Redesigning a minibinder against an AtMIF1 leucine-rich repeat protein

The target was a molluscan protein annotated as At1g61320/AtMIF1 LRR domain-containing protein, where LRR stands for leucine-rich repeat. The sequence used may be a single domain of it.

Target sequence: MPALKTLTVHCVSVDSIELNLCSDDQLVLDSCVIQALGSIDFLRLFDCKVNLLSVSMPLARTVVLYRCHMTDYVLQMALHGCPNIAHLNLEKCRNITQVGVEALPLKFLNLFGCRDVHRLELDCPQLLAINLGQCPNVRLYVGGVEQDLADLCGRGVQIVLPGDSIRWTHDYPP

Starting binder, 68 residues: MSEAERKKYYRLFRWIIRSLKREAEEQGVYDPEEIRKIIKKVVDKLRPKPSEEAMELFEELLNEELSQ

A model of the two together, with the target as the first chain:
């Protein structure tokens, strides 16, 4: 398996950062550290096993972690560094069992095919749509209290339900 | 530090501490001082760097978890 022990990006101002082997192989990232002084609008990791993801991207609007493998705390560390995130796409990620998205300006959350997720803690007043397709065991929590997914529909949030197979466009906000 | 900011750090640090403690124990590491070292190494890489107040909260939560 291809492996990169450390990736460090410091003091960069670019439109996007994308890491993709363009193959069926999975890249192992022991440590991925991104510290942006300038504008980074997009972060895209494709087919990565990420053991540490520490980012400071205050202007980033979109994070795509497609078919990646990471634990819950690695995801939470990455979200900590993206206070203005509007679109989070975790389609077909593995080993994530709980997702907490709280006090973030998130408009779109794609968890399609995150089959290990069983707990979603959600406090995103700007949320417009969520994709929970192929998430057979997901349960929704607000403030630690389990909610019916229908409560989101009642608030006008578009939902792809866990039993559905409808996918979104991966690389663009809806 | 605001209450909202403190609540965010509380949740983040609890997730990190509990996940790494569980992973360490699954690999046969039970010594609290070894677990503390593992967790601190990860938190030291957290970006943006937490404030002194946030790190005080981290130490409190770490001590609470490892004293059980």
């Amino acid at each position: 398996m291809p492996a990169l022990k450390t990736l460090t990006v410091h003091c960069v101002s670019v439109d996007s950062i994308e890491l993709n082997l363009c193959s069926d192989d999975q890249l192992v990232l022991d440590s991925c550290v991104i510290q942006a002084l300038g504008s980074i609008d997009f972060l895209r990791l494709f087919d990565c096993k990420v053991n540490l993801l520490s980012v400071s991207m205050p202007l980033a609007r979109t994070v795509v972690l497609y078919r990646c493998h990471m634990t819950d705390y690695v995801l939470q560390m990455a979200l900590h560094g993206c206070p203005n995130i509007a679109h989070l796409n975790l389609e077909k990620c593995r080993n994530i069992t709980q997702v907490g998205v709280e006090a973030l300006p998130l408009k779109f959350l794609n968890l399609f095919g995150c089959r290990d997720v069983h707990r979603l803690e959600l406090d995103c007043p700007q949320l417009l749509a969520i994709n929970l397709g192929q998430c057979p065991n997901v349960r929704l929590y607000v403030g630690g209290v389990e909610q019916d997914l229908a409560d989101l529909c009642g608030r006008g949030v578009q939902i792809v339900l866990p039993g559905d197979s409808i996918r979104w466009t991966h690389d663009y906000p809806p | 530090m605001s209450e909202a900011e403190r609540k965010k750090y509380y949740r983040l640090f609890r997730w990190i501490i509990r996940s790494l403690k569980r992973e360490a124990e699954e690999q046969g590491v039970y010594d609290p001082e070894e677990i503390r070292k593992i967790i601190k190494k990860v938190v030291d890489k957290l970006r943006p760097k937490p404030s002194e107040e946030a790190m005080e909260l981290f130490e409190e939560l770490l001590n609470e978890e490892l004293s059980q």

The site centred on a target helix carrying Asp72, Tyr73, Gln76, Met77 and His80. Nearby strands supplied Leu52 and Ser54, along with Gln98, Gly100, Glu102 and Glu121. The binder met this surface with its first helix, the end of its second helix and the loop that followed.

All structures and binding effects described here were inferred by computation, not observed in experiments. Each mutant was made from the best design so far, called the reference, and compared with it.

Arg11Asp was predicted to bind much more weakly than the starting design. Arg11, on the binder's first helix, had rested against the target's Glu102 and formed a salt bridge with it. With aspartate there, no reliable complex emerged. The edit put a negative charge beside an acidic part of the target, so repulsion was a likely cause. Arginine stayed.

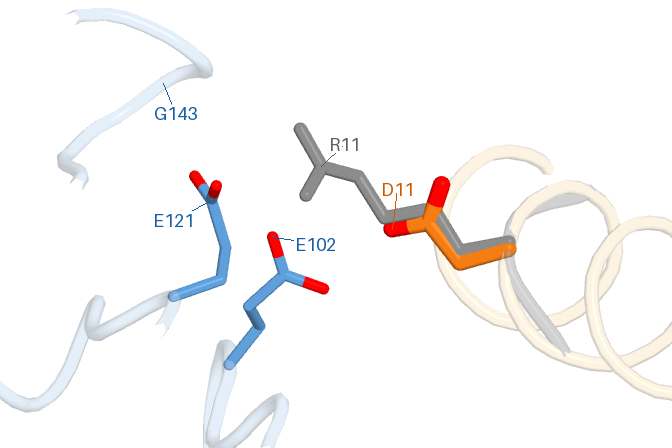
Arg11Asp overlaid on the reference pose near Glu102 and Glu121, with the old side chain in gray, the new one in orange and target residues in blue. Dashes in these pictures mark polar contacts in a single prediction; the text follows the consensus of the predictions, so the two can differ.

Leu12Trp also gave a design predicted to bind far more weakly, and was dropped. Leu12, next along the same helix, had fitted against the target's Gln76 and His80, whereas the mutant could not be placed with confidence. Both side chains are hydrophobic, but tryptophan's rigid double ring was probably too large for the space between the two helices.

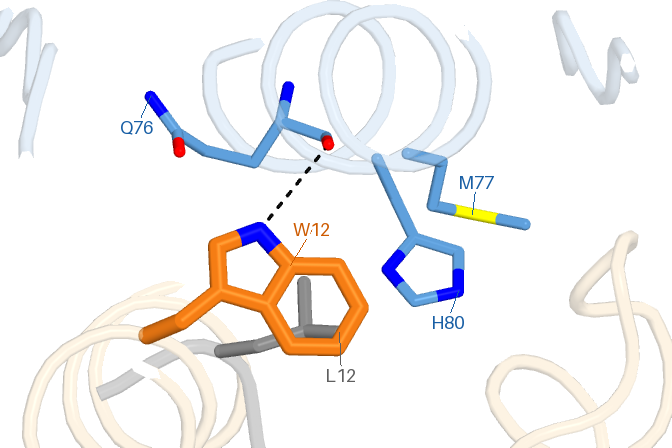
Leu12Trp beside the target's Gln76, Met77 and His80.

With Ile16Lys, the binder was predicted to bind much more weakly. Ile16, one helical turn further on, had made a hydrophobic contact with the target's Met77. The lysine version found no convincing position on the target, perhaps because a charged group is costly to bury against methionine. Isoleucine was retained.

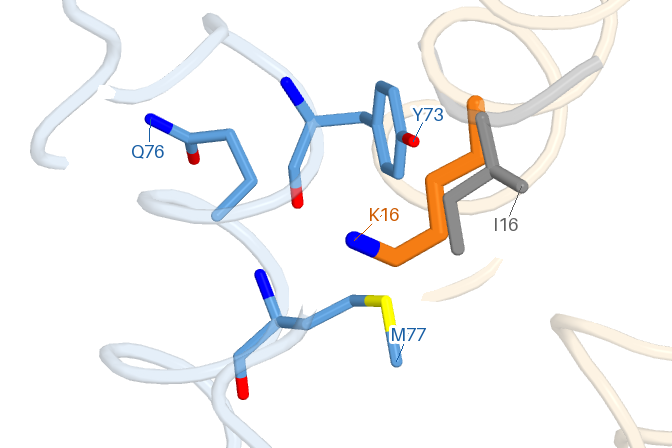
Ile16Lys superimposed on the reference pose, with the target's Tyr73, Gln76 and Met77.

Lys45Glu left predicted binding about the same. At the end of the binder's second helix, Lys45 had touched the target's Leu52 and made a backbone hydrogen bond to Ser54. Glutamate kept no persistent contact with the target. Since both those contacts and the positive charge could go at little cost, this position seemed peripheral. The reference was unchanged.

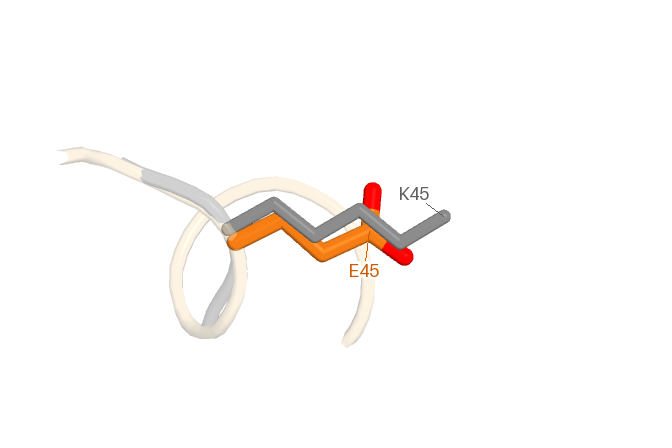
Lys45Glu with the old binder laid onto the new pose and no target residue close enough to show.

The Pro48Ser mutant was predicted to bind far more weakly and was discarded. Pro48, in the binder's loop, had lain against the target's His80 and made a backbone hydrogen bond to it. Serine yielded no dependable pose. Proline provides a small nonpolar surface and restricts the backbone, so it may have both covered the histidine and held the loop in shape.

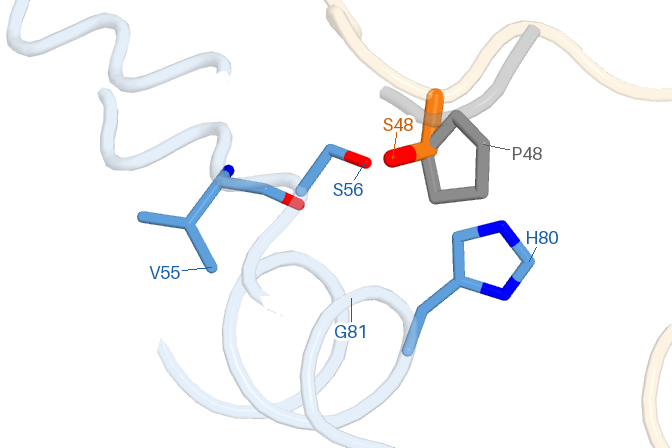
Pro48Ser overlaid on the reference pose near the target's Val55, Ser56, His80 and Gly81.

Leu46Phe was predicted to bind more weakly. In the same loop, Leu46 had reached both Met77 and His80 of the target, but phenylalanine reached only Met77. The binder's Ile16 also lost Met77, and its Lys8 lost the target's Ala103. In exchange, the binder's Arg11 touched Ala103, and its Arg22 hydrogen-bonded to the target's Gln98 while coming close to the like-charged Arg119. The larger ring may have upset the shared fit around Met77. Leucine remained.

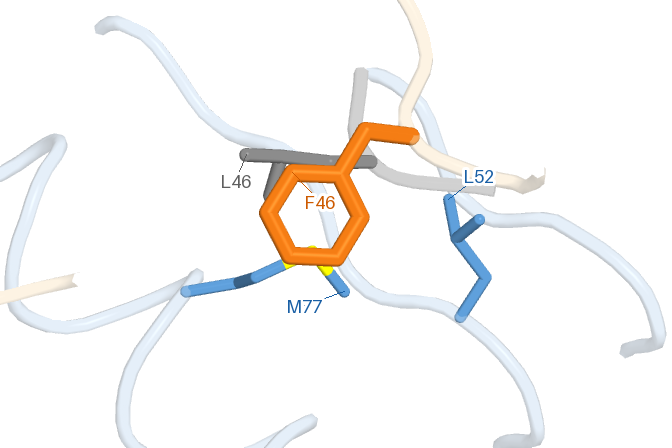
Leu46Phe with the old binder laid onto the new pose, next to the target's Leu52 and Met77.

Glu23His was predicted to bind more tightly and became the reference. Glu23, on the first helix, had only grazed the target's Thr71 and Tyr73, and histidine just brushed Thr71. The larger changes were nearby: the binder's Ser19 gained a hydrogen bond to the backbone of Tyr73, and its Arg22 gained a salt bridge with the target's Asp72. Meanwhile, the binder's Lys8 let go of Ala103 and its Trp15 of Asp72. Removing a negative charge in the neighbourhood of Asp72 may have let this stretch of helix settle closer.

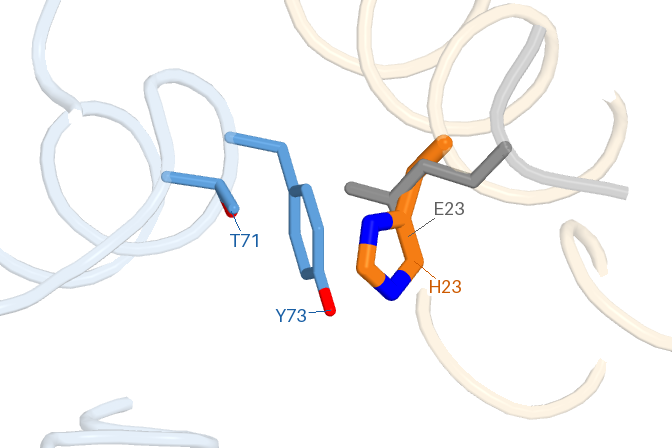
Glu23His alongside the target's Thr71 and Tyr73.

Trp15Arg, made on this His23 reference, was predicted to bind much more weakly. Trp15 had spread from the binder's first helix across the target's Gln76, Gln98, Val99 and Gly100. The arginine mutant had no trustworthy pose, leaving no new contacts to examine. In this version of the binder, a flexible charged chain apparently could not make up for the broad ring, and tryptophan was kept.

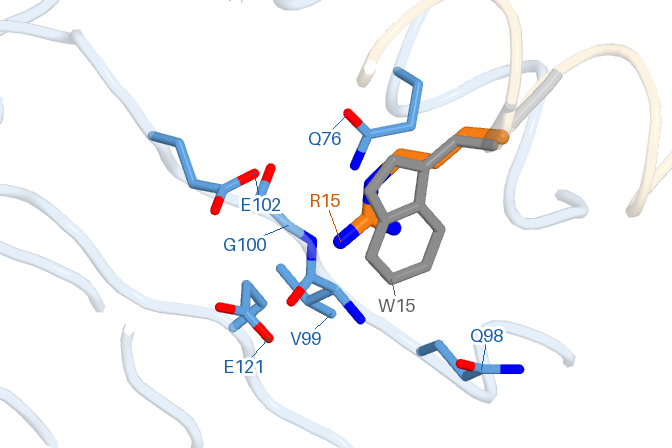
Trp15Arg superimposed on the reference pose, with the target's Gln76, Gln98, Val99, Gly100, Glu102 and Glu121.

Glu52Lys made no appreciable difference to predicted binding and was not adopted. This position was on the binder's third helix, and neither glutamate nor lysine engaged the target consistently. The charge was probably too far from the interface for its reversal to matter.

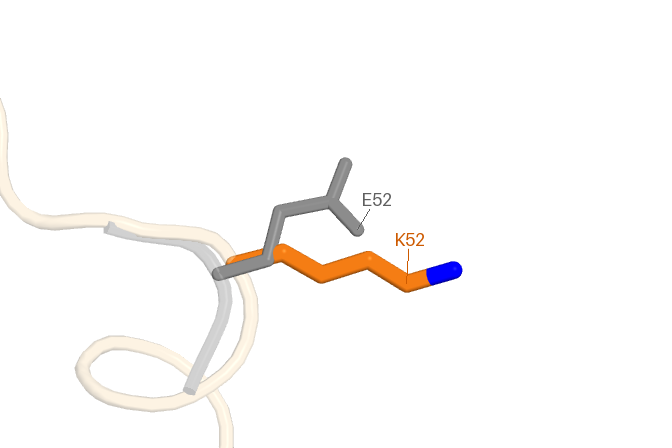
Glu52Lys, with no target residue near enough to be drawn.

With Ala24Leu, the design was predicted to bind more tightly, and the edit joined His23 in the reference. Neither alanine nor leucine at this first-helix position held a contact with the target. The one addition was that the binder's Ser19 now lay against the target's Asp72. Leucine may have improved packing within the binder and so steadied the helix, but the contacts alone did not explain the gain.

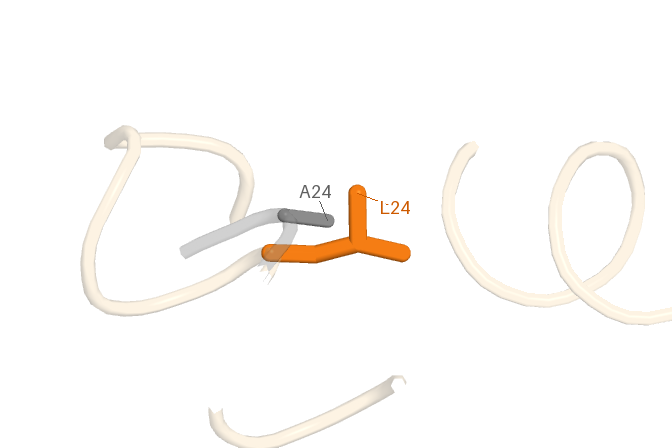
Ala24Leu, with no target residue within drawing distance.

Leu20Arg was predicted to bind far more weakly than that new reference. Leu20, on the first helix, had sat against the target's Tyr73, and with arginine no credible complex formed. A long charged side chain was presumably a poor replacement for a compact hydrophobic one against the aromatic ring. Leucine stayed.

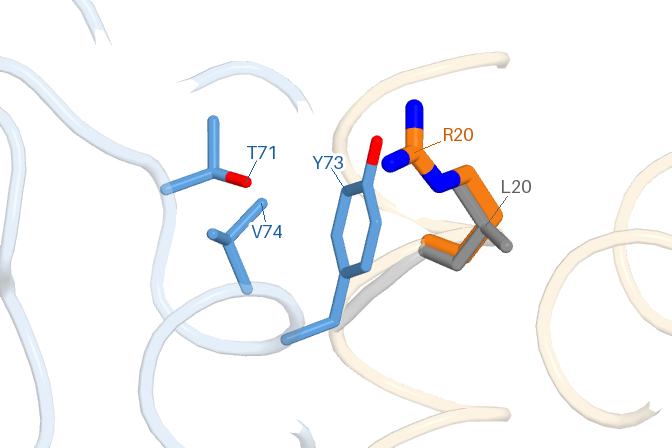
Leu20Arg overlaid on the reference pose near the target's Thr71, Tyr73 and Val74.

The Ile16Thr mutant was predicted to bind much more weakly and was set aside. Threonine kept isoleucine's contact with the target's Met77 and even added one with Tyr73, so the contacts did not account for the decline. Threonine is branched like isoleucine, but smaller and polar. Together with the lysine result, this suggested that the position needed a fully nonpolar side chain, and that touching more residues need not mean fitting better.

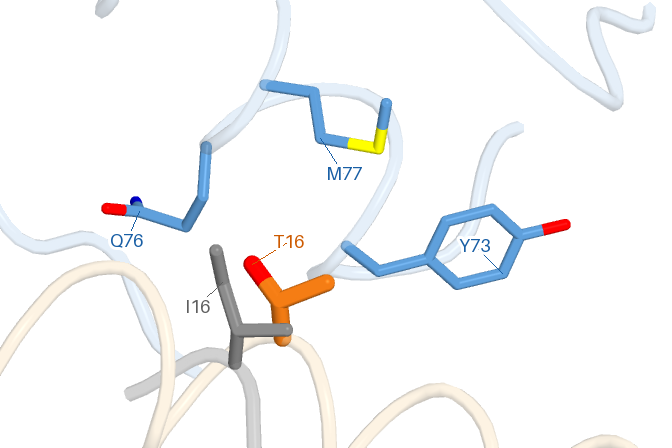
Ile16Thr beside the target's Tyr73, Gln76 and Met77.

Leu20Phe was likewise predicted to bind far more weakly. Phenylalanine still met the target's Tyr73, but the binder's Val42 lost its own contact with that residue, and its Arg47 lost a backbone hydrogen bond to the target's Ser54. The ring may have crowded the spot where both binder helices met the tyrosine. Arginine and phenylalanine are both larger than leucine, so size could explain both results. Leu20 was kept.

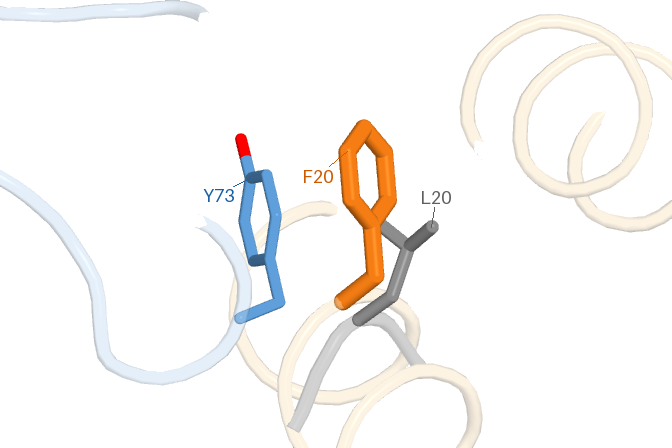
Leu20Phe next to the target's Tyr73.

With Trp15Asn, the binder was predicted to bind much more weakly. In the current reference, Trp15 covered the target's Gln76, Gln98, Val99 and Gly100 and also hydrogen-bonded to Glu102. Asparagine reached only Gln76. The binder shifted on the target, its Ile16 leaving Met77 and its Arg22 losing the salt bridge with Asp72. Asparagine was probably too short to span the distance to the strand, and it was not carried forward.

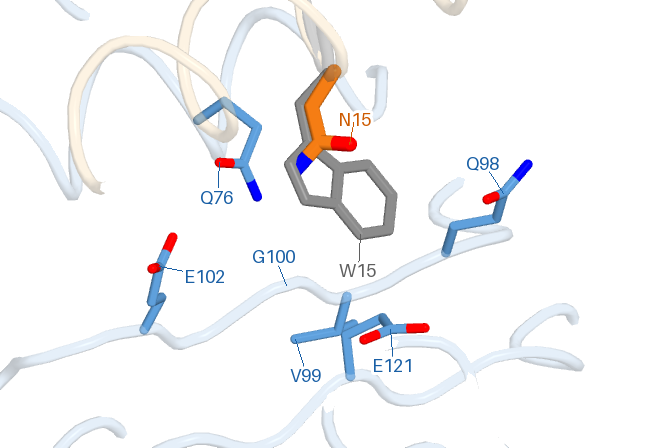
Trp15Asn with the target's Gln76, Gln98, Val99, Gly100, Glu102 and Glu121.

Arg11Phe was predicted to bind about as tightly as the reference, which stayed as it was. Arg11 by now formed salt bridges with the target's Glu102 and Asp123. Phenylalanine gave up both and lay across Gly100, Glu102 and Glu121, its broader packing apparently compensating. A positive charge was therefore not essential here, which suggested that aspartate had suffered from its negative charge or its short reach.

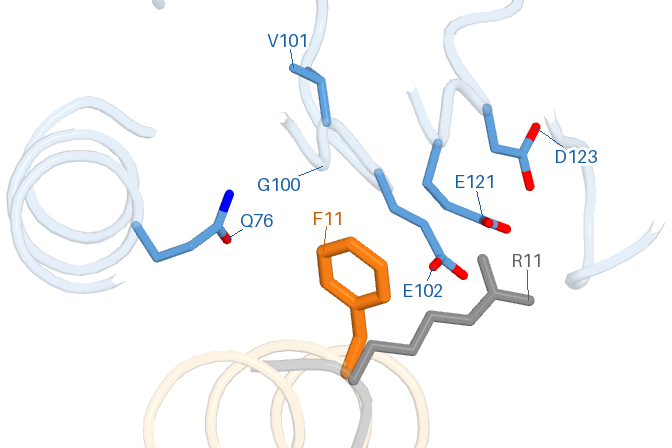
Arg11Phe near the target's Gly100, Glu102, Glu121 and Asp123.

Trp15Arg, made on the reference carrying Glu23His + Ala24Leu, was predicted to bind more tightly and became the new reference. Arginine preserved tryptophan's contacts with the target's Gln76 and Gly100, gave up Gln98 and Val99, and reached Glu121. It also replaced the hydrogen bond to Glu102 with a salt bridge. The gain came even though the binder's Arg22 lost its salt bridge with Asp72 and its Arg47 lost the backbone hydrogen bond to Ser54.

A long, positive side chain plausibly suited this acidic patch. Yet the same edit had been strongly unfavorable earlier, and the two backgrounds differed only by Ala24Leu. Leu24 may have steadied the binder enough for arginine to work, though the contacts did not show how.

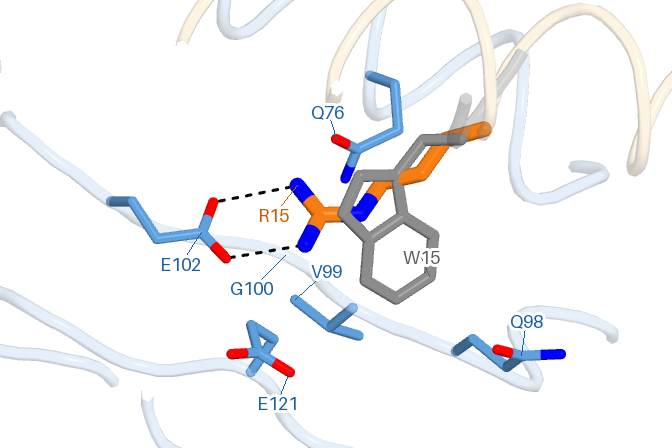
Trp15Arg among the target's Gln76, Gln98, Val99, Gly100, Glu102 and Glu121.

The Arg47Phe mutant was predicted to bind far more weakly, so arginine remained. Arg47 had rested on the target's Ser56 from the binder's loop, between Leu46 and Pro48. With phenylalanine, the binder's placement became uncertain. That single contact hardly explained so large a loss, but a rigid hydrophobic ring may have suited the polar surface poorly or disturbed the loop.

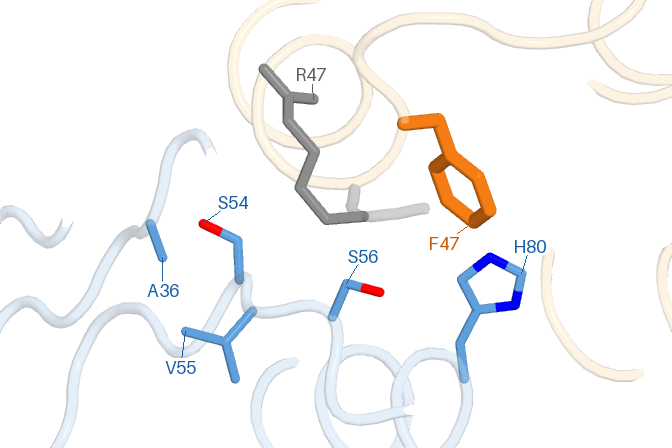
Arg47Phe superimposed on the reference pose near the target's Ser54, Val55, Ser56 and His80.

Glu25Arg left predicted binding essentially unchanged and was not kept. Although it was on the first helix, position 25 made no lasting contact with the target as either glutamate or arginine. Extra positive charge seemed to offer nothing without a partner in reach.

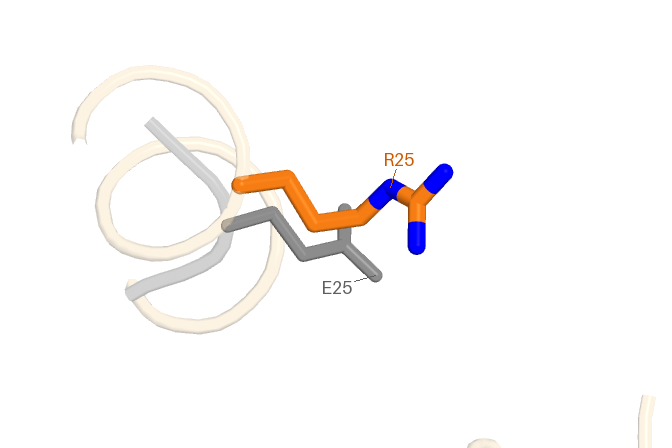
Glu25Arg, with no target residue close enough to appear.

The best design overall carried Trp15Arg + Glu23His + Ala24Leu. It was predicted to bind far more tightly than the starting binder, and its interface was modelled with confidence.

Final sequence: MSEAERKKYYRLFRRIIRSLKRHLEEQGVYDPEEIRKIIKKVVDKLRPKPSEEAMELFEELLNEELSQ

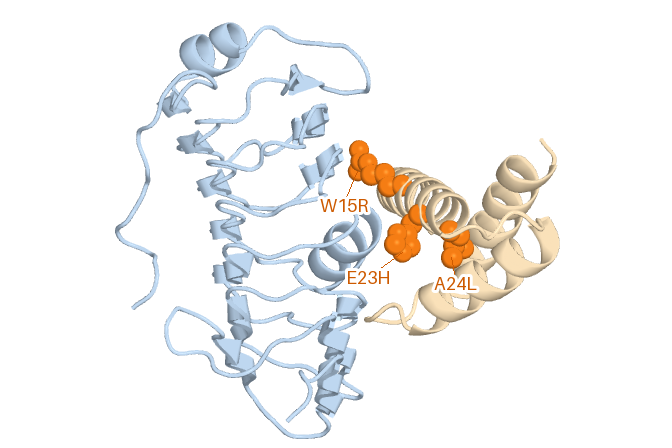
The whole final complex, with the target in pale blue, the binder in pale orange and the side chains that differ from the start as orange spheres.

The predictions favored a binder that covered the target's helix with medium-sized hydrophobic side chains: Leu12 on Gln76 and His80, Ile16 on Met77, Leu20 on Tyr73, and Leu46 on Met77 and His80. The binder's Tyr9, Ser19 and Val42 added to this surface but were never varied. In the loop, the predictions favored keeping Arg47 against the target's Ser56 and Pro48 against His80.

Facing the target's acidic Glu102 and Glu121, the predictions favored large side chains: arginine or phenylalanine at binder position 11, and tryptophan or arginine at 15, with arginine preferred there only once Leu24 was present. Near the target's Thr71 and Asp72, histidine was favored over glutamate at binder position 23. Charge reversals at binder positions 25, 45 and 52 mattered little. The changes to avoid, by these predictions, were aromatic rings at 12, 20, 46 and 47, polar or charged residues at 16, arginine at 20, serine at 48, a short side chain at 15 and a negative charge at 11.